Mutating a minibinder against TsaB

The target is tRNA threonylcarbamoyladenosine biosynthesis protein TsaB, from Pseudomonadota.

Target sequence: MKGILAIETATEACSVALWREPELQQQHEITPRQHSQRLFGMLRELLADGRLQAHGVEAIAYGSGPGSFTGLRIAASAVQGLAYASGLPAIPVSTLACQAQTAIRTELVREGDIILSTIDARINEIYCACYRVENGLPVALGPAQACAPSQLSLPESITGVTAVGSGCEFLDESTQFVREAIDEAHSQLVPEARDLIPLALSAAKRGELQSARQVQPVYVRDEINWKKIAEQGKQE

Starting binder sequence: SSLLEIVFAYVYSQLDLGGSEEDIIKEVKKEGYTKEQAEKIIKVFKEADKLKDPKEQFEKIKKFKEEMLKNQ

In silico complex, binder last:
């Protein structure tokens, strides 16, 4: 696979990347409440003649969440529309994993380091997941969680953790054990669409492709496992 | 050049998000389409949405897309 269009709108950024090995182009903006308008403007700027396959695109990667409800609807709707119009497959990528990849690319962490990727889940909760950097990629150390900061747990006795993302604003409310494990926090880091691409390539090698009909907004599918921990047992 | 795939994705996305057809038509017209063409694109997606079989939905949209490309 040598061409990917990537879309990430689950956080405050509207982000689109066009990768055609070895070339990469990205449009990335912090655009609260304007994601839909900016997304299609970015698509037009990157794909001037409008045909995805003419640009060498073979798949459409997207941040599948967790994140902003409205942002996830916008990404899912756009990706589904593009998949319907082009006939190309889609590739879902965790937004928390994408954010961890952004931390790796921007050199906030090194090989073997531990990343706590976080997103503000609103209503005194955070979305989070732990990753280890292995061969330049974020490898999950456990499932993603949605919890109050005081209920956040690390998968084992870990120190030297670099925390990233908007959930960092709430880490002072976590247990002393969690706070002592964290060496650095980067609350302003947001996932960038370009960082979906390495993860999407790995997912494609595993056959994790979706047709247009399989692209779903988070709010309509029970297969999404980033629901609040307290609510998963009640509604699944 | 043709921006047709992006315009189709825009129309689909705005309808799914509950956007007004009037605003959708305005934006599609900015891309060089007539009001009539914009209305037909909206109609195709609304008709496809009523179909229960995703394969039928895709074929309907694909056929209309091919028809529009011939007329450019």

All structures and binding outcomes here are predictions drawn from computer models of the interface, not measurements.

1. Binder Y10, in helix 1, rests against target F40. What does Y10F, which removes its hydroxyl, do to the starting design? Result: Predicted binding is essentially unchanged. F10 still meets F40, suggesting that the ring supplies this contact and the hydroxyl adds little. The starting design remains the parent, the best design so far, on which each mutation is made.

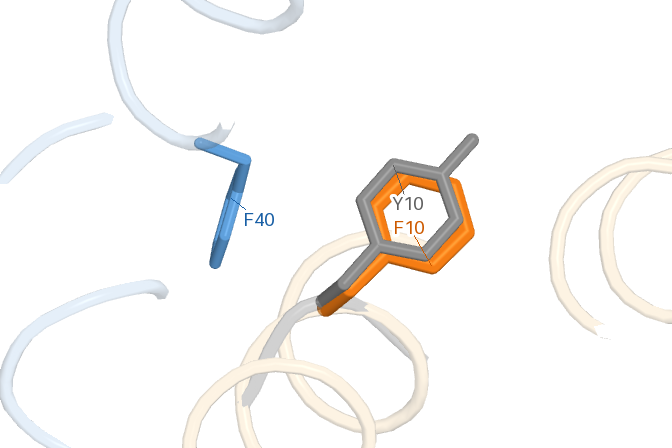
Binder mutation Y10F beside target F40, with the old side chain in gray, the new one in orange and the target in blue. Here and below, any dashes link polar atoms that lie close in one sampled model; a bond that most other predictions lack is treated as absent in the text.

2. Binder I6 lies against target L43, R44, L47 and G50. What happens when I6W puts a large aromatic ring here? Result: The design is about as good a predicted binder as the parent, which is retained. W6 touches target F40 and R44. Elsewhere, binder Y12 reaches target S77, while binder Q57 loses its hydrogen bond to target Y84. The gains and losses may simply cancel.

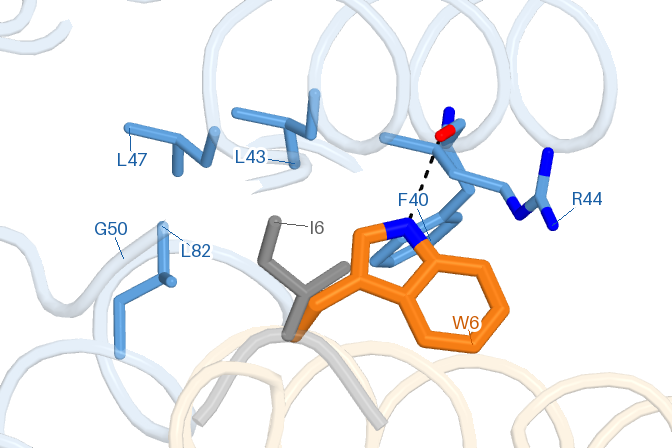
Binder mutation I6W with target F40, L43, R44, L47, G50 and L82.

3. Binder E5 contacts target R51, A85 and S86 and hydrogen-bonds to the backbone of target L52. How does E5W fare? Result: It is a poorer predicted binder and is dropped. The model cannot place this design reliably, so its new contacts are unknown. A plausible reason is that tryptophan cannot accept a backbone hydrogen bond as glutamate can, and lacks a negative charge to complement the nearby arginine.

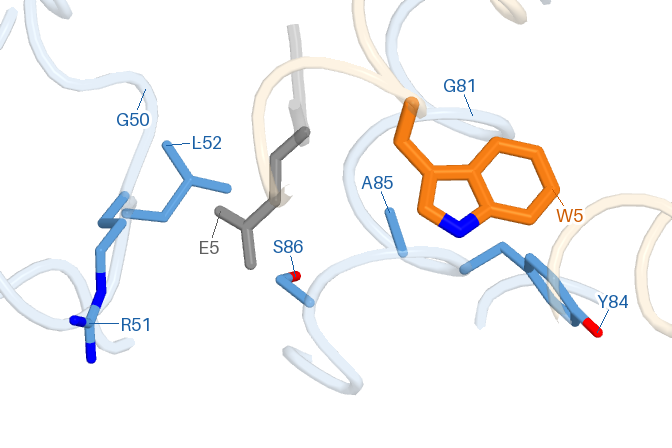
Binder mutation E5W among target residues including R51, L52, A85 and S86.

4. Binder L17, in helix 1, leans on target R73. What follows when L17K swaps it for a long, positively charged side chain? Result: Predicted binding is reduced, and leucine stays. No dependable bound structure emerges, but lysine would bring a like charge close to R73 and give up leucine's branched nonpolar surface, either of which could be costly.

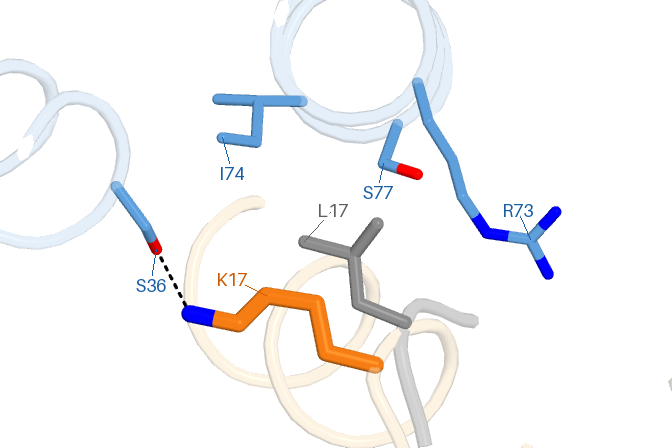
Binder mutation L17K with target S36, R73, I74 and S77.

5. Binder A9 sets its methyl group against target F40, G81 and L82. What is the effect of the polar ring introduced by A9H? Result: The mutation is predicted to destabilize the complex greatly and is discarded. The binding geometry becomes uncertain. Because target G81 has no side chain, the helices can approach closely here, probably leaving too little room for histidine.

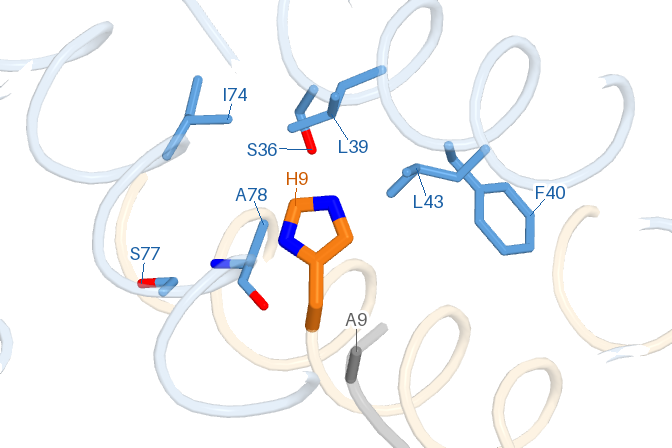
Binder mutation A9H among target residues including F40, L43, S77 and A78.

6. Binder F58, in helix 4, touches G87 in a target loop. How does F58H, with a smaller and more polar ring, compare? Result: Predicted binding is about the same, so the parent stands. H58 hydrogen-bonds to the backbones of target Y84 and G87 and touches target S86 and G87. Binder S2 gains contacts with target G50 and R51, but binder L3 leaves target A48 and binder P54 leaves target R213. The new hydrogen bonds may only repay those losses and the cost of taking polar groups out of water.

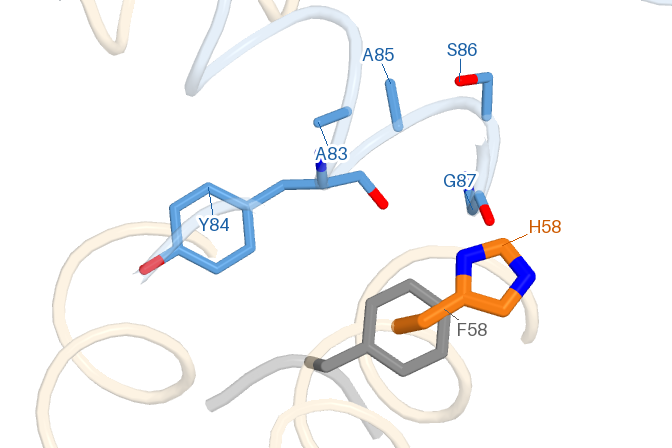
Binder mutation F58H beside target A83 through G87.

7. The binder's own D49, in helix 3, makes no lasting contact with the target. What comes of removing its charge with D49A? Result: The design is a better predicted binder and becomes the parent. A49 has no persistent target contact either, and binder Q57 loses its hydrogen bond to target Y84, so the contacts do not explain the gain. Alanine favors helices more than aspartate does and might steady the binder's fold.

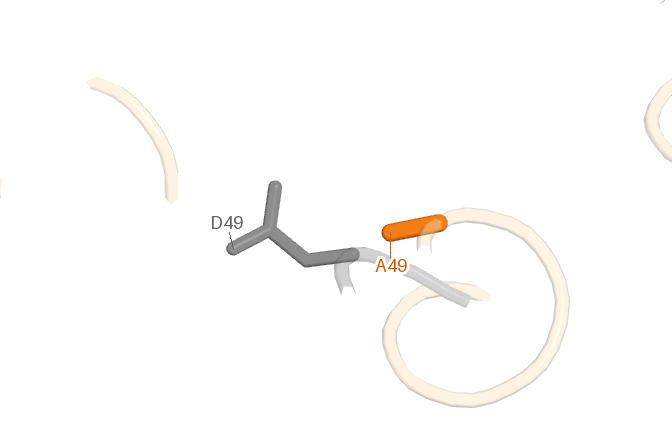
Binder mutation D49A, with no target residue near enough to be drawn.

8. Binder A9 sits against target F40, G81 and L82. What if A9I offers them a larger, branched nonpolar side chain? Result: The design is predicted to bind far more weakly, and alanine is retained. There is no trustworthy model of the new contacts. Isoleucine should suit these nonpolar neighbors chemically, so the result points to size, rather than histidine's polarity alone, as the difficulty at this position.

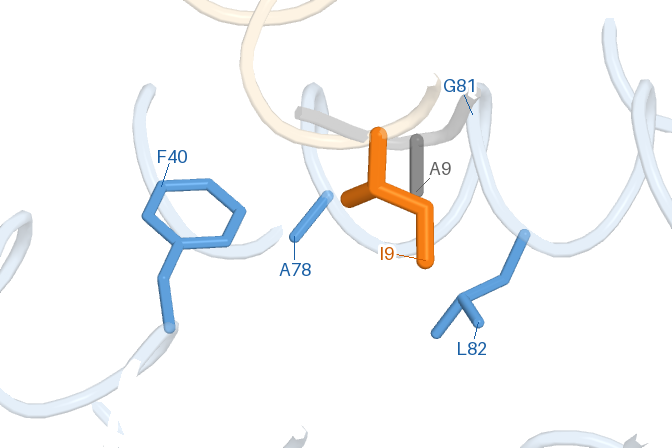
Binder mutation A9I with target F40, A78, G81 and L82.

9. In the parent, binder L3 lies in the N-terminal loop and touches target A48. What does removing its side chain with L3G do? Result: Predicted binding is greatly improved, and L3G joins D49A in the parent. G3 forms a backbone-to-backbone hydrogen bond with target D49, and binder Q57 regains its hydrogen bond to target Y84. Glycine's small size and flexibility probably let the binder's main chain settle against this target loop.

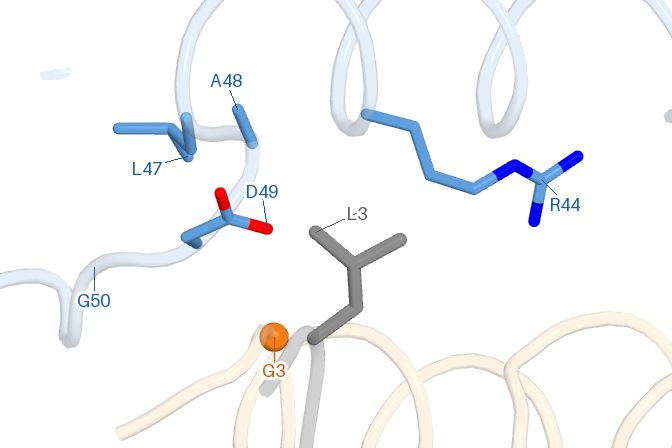
Binder mutation L3G with target R44, L47, A48, D49 and G50.

10. Leucine branches farther from the backbone than isoleucine. How does A9L perform where binder A9 meets target F40, G81 and L82? Result: It is a much poorer predicted binder and is set aside. Once more the bound arrangement is unresolved. With histidine, isoleucine and leucine all faring alike, the simplest inference is that the space is too tight for a large side chain, whatever its shape.

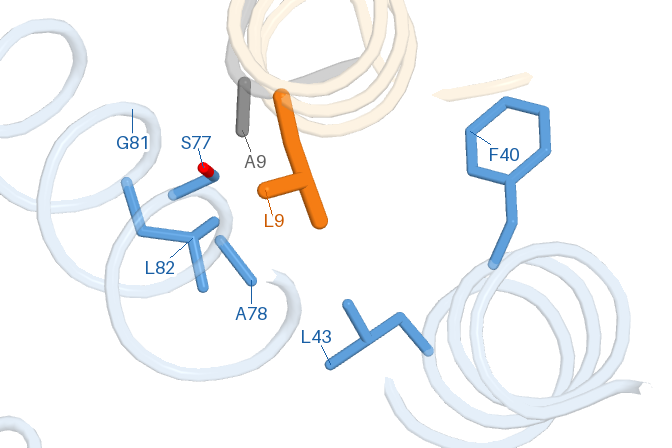
Binder mutation A9L with target F40, L43, S77, A78, G81 and L82.

11. Binder P54, early in helix 4, rests on target R213. What changes when P54E places an acidic side chain there? Result: The mutation is predicted to stabilize the complex and is carried forward. E54 keeps the contact with R213 and adds hydrogen bonds to target S211 and the R213 backbone. Binder Q57 also gains a hydrogen bond to R213. Glutamate likely helps by reaching donors at the start of a target helix, a setting that generally suits a negative charge.

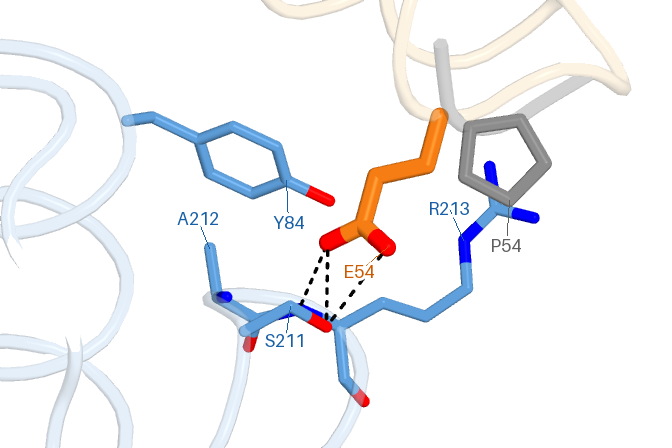
Binder mutation P54E with target Y84, S211, A212 and R213.

12. Binder S1, at the tip of the chain, only grazes target D49. Does removing its hydroxyl with S1A matter? Result: Predicted binding is effectively unchanged, and the parent keeps serine. A1 makes the same glancing contact, so this position probably contributes little to the interface.

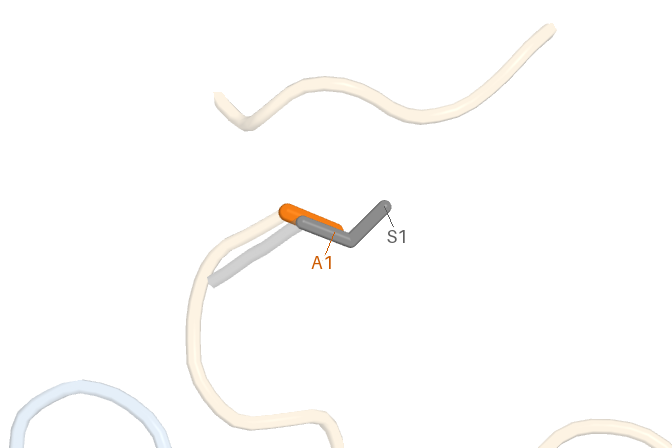
Binder mutation S1A, with no target residue close enough to appear.

13. Binder E54 touches target R213 and hydrogen-bonds to its backbone and to target S211. What happens with E54V, which makes the side chain short and nonpolar? Result: The design is predicted to bind more weakly, so glutamate stays. V54 still touches R213, but the glutamate's hydrogen bonds are gone, as is the one from binder Q57 to R213. Proline and valine both offer plain contact and both trail glutamate, which supports the polar network as the source of its advantage.

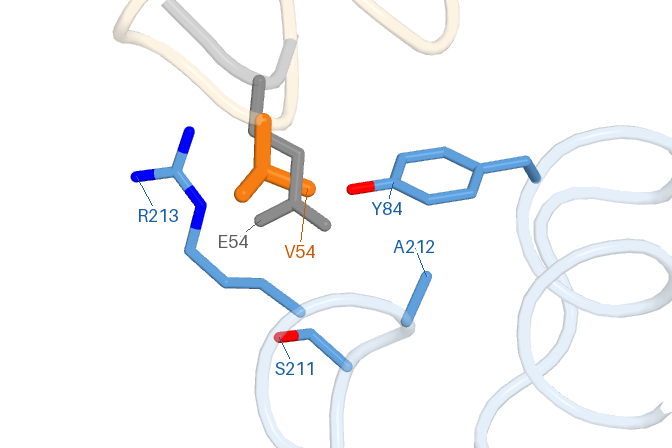
Binder mutation E54V with target Y84, S211, A212 and R213.

14. In the current parent, binder L17 contacts target R73, I74 and S77. How does a ring that can form hydrogen bonds, introduced by L17H, compare? Result: Predicted binding is reduced, and the mutation is not kept. H17 still touches R73 and I74 and now hydrogen-bonds to S77. Taken with L17K, this suggests that leucine's nonpolar fit is worth more here than a polar group, even one that finds a partner.

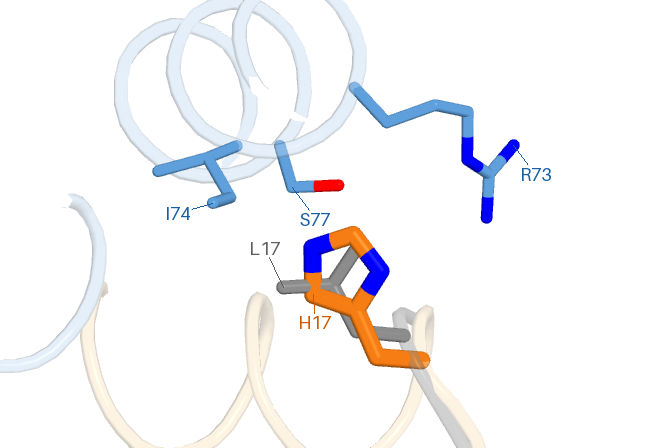
Binder mutation L17H with target R73, I74 and S77.

15. Binder Y12 lies across target Q80, G81 and Y84 and hydrogen-bonds to Q80. What is the effect of trading its ring for an amide with Y12Q? Result: The design is a far poorer predicted binder, and tyrosine remains. Q12 keeps the hydrogen bond to Q80 and the contact with G81 but no longer packs against Q80 or Y84. Binder L17 also loses touch with target S77. The broad aromatic surface therefore seems to provide something the hydrogen bond alone cannot.

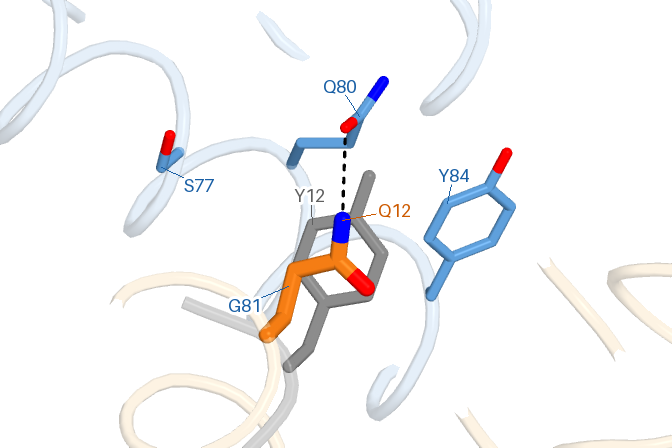
Binder mutation Y12Q with target S77, Q80, G81 and Y84.

16. Binder F58 rests against target G87. What does F58L, smaller but still nonpolar, do? Result: The design is predicted to bind more tightly and becomes the parent. L58 contacts target Y84 instead of G87, and binder Q57 now packs against Y84 too, although binder L17 loses contact with target I74. Leucine may let helix 4 fit more snugly against the tyrosine, giving nonpolar packing that neither phenylalanine nor histidine provides here.

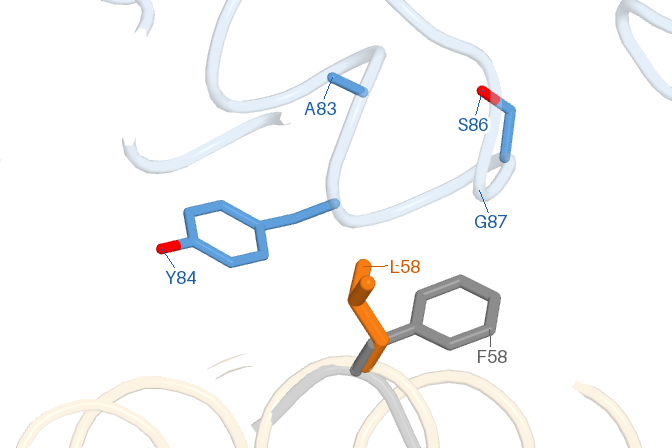
Binder mutation F58L with target A83, Y84, S86 and G87.

The best design overall combines L3G, D49A, P54E and F58L. It is a far better predicted binder than the starting design, and its interface is modelled with confidence.

Final binder sequence: SSGLEIVFAYVYSQLDLGGSEEDIIKEVKKEGYTKEQAEKIIKVFKEAAKLKDEKEQLEKIKKFKEEMLKNQ

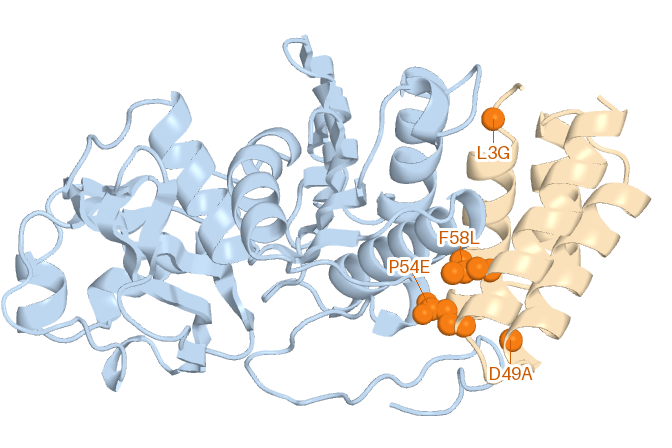
The whole final complex, with the target in pale blue, the binder in pale orange and the side chains that differ from the start as orange spheres.

What does TsaB want from a binder? The predictions favor a helix 1 that fits closely against target F40 and the target helix running through R73 to S86. On the binder, that means a tiny side chain at position 9, an aromatic one at 12 and nonpolar leucine at 17. Glutamate is preferred to tryptophan at position 5, where it hydrogen-bonds to the backbone of target L52.

On helix 4, the models favor glutamate at position 54, which in the final design hydrogen-bonds to target S211 and the backbones of target A212 and R213. They also favor leucine at 58, which joins binder Q57 and I61 around target Y84. Glycine suits binder position 3, where its backbone bonds to the target loop, at A48 in the final model. Alanine is favored over aspartate at binder position 49, though it has no steady target contact.

The predictions argue most strongly against bulk at binder position 9 and loss of the ring at 12, and also against polar replacements at 17 or giving up the glutamates at 5 and 54. The swaps tried at binder positions 1, 6 and 10 make little difference. As the histidines at 17 and 58 show, an added hydrogen bond does not by itself improve predicted binding.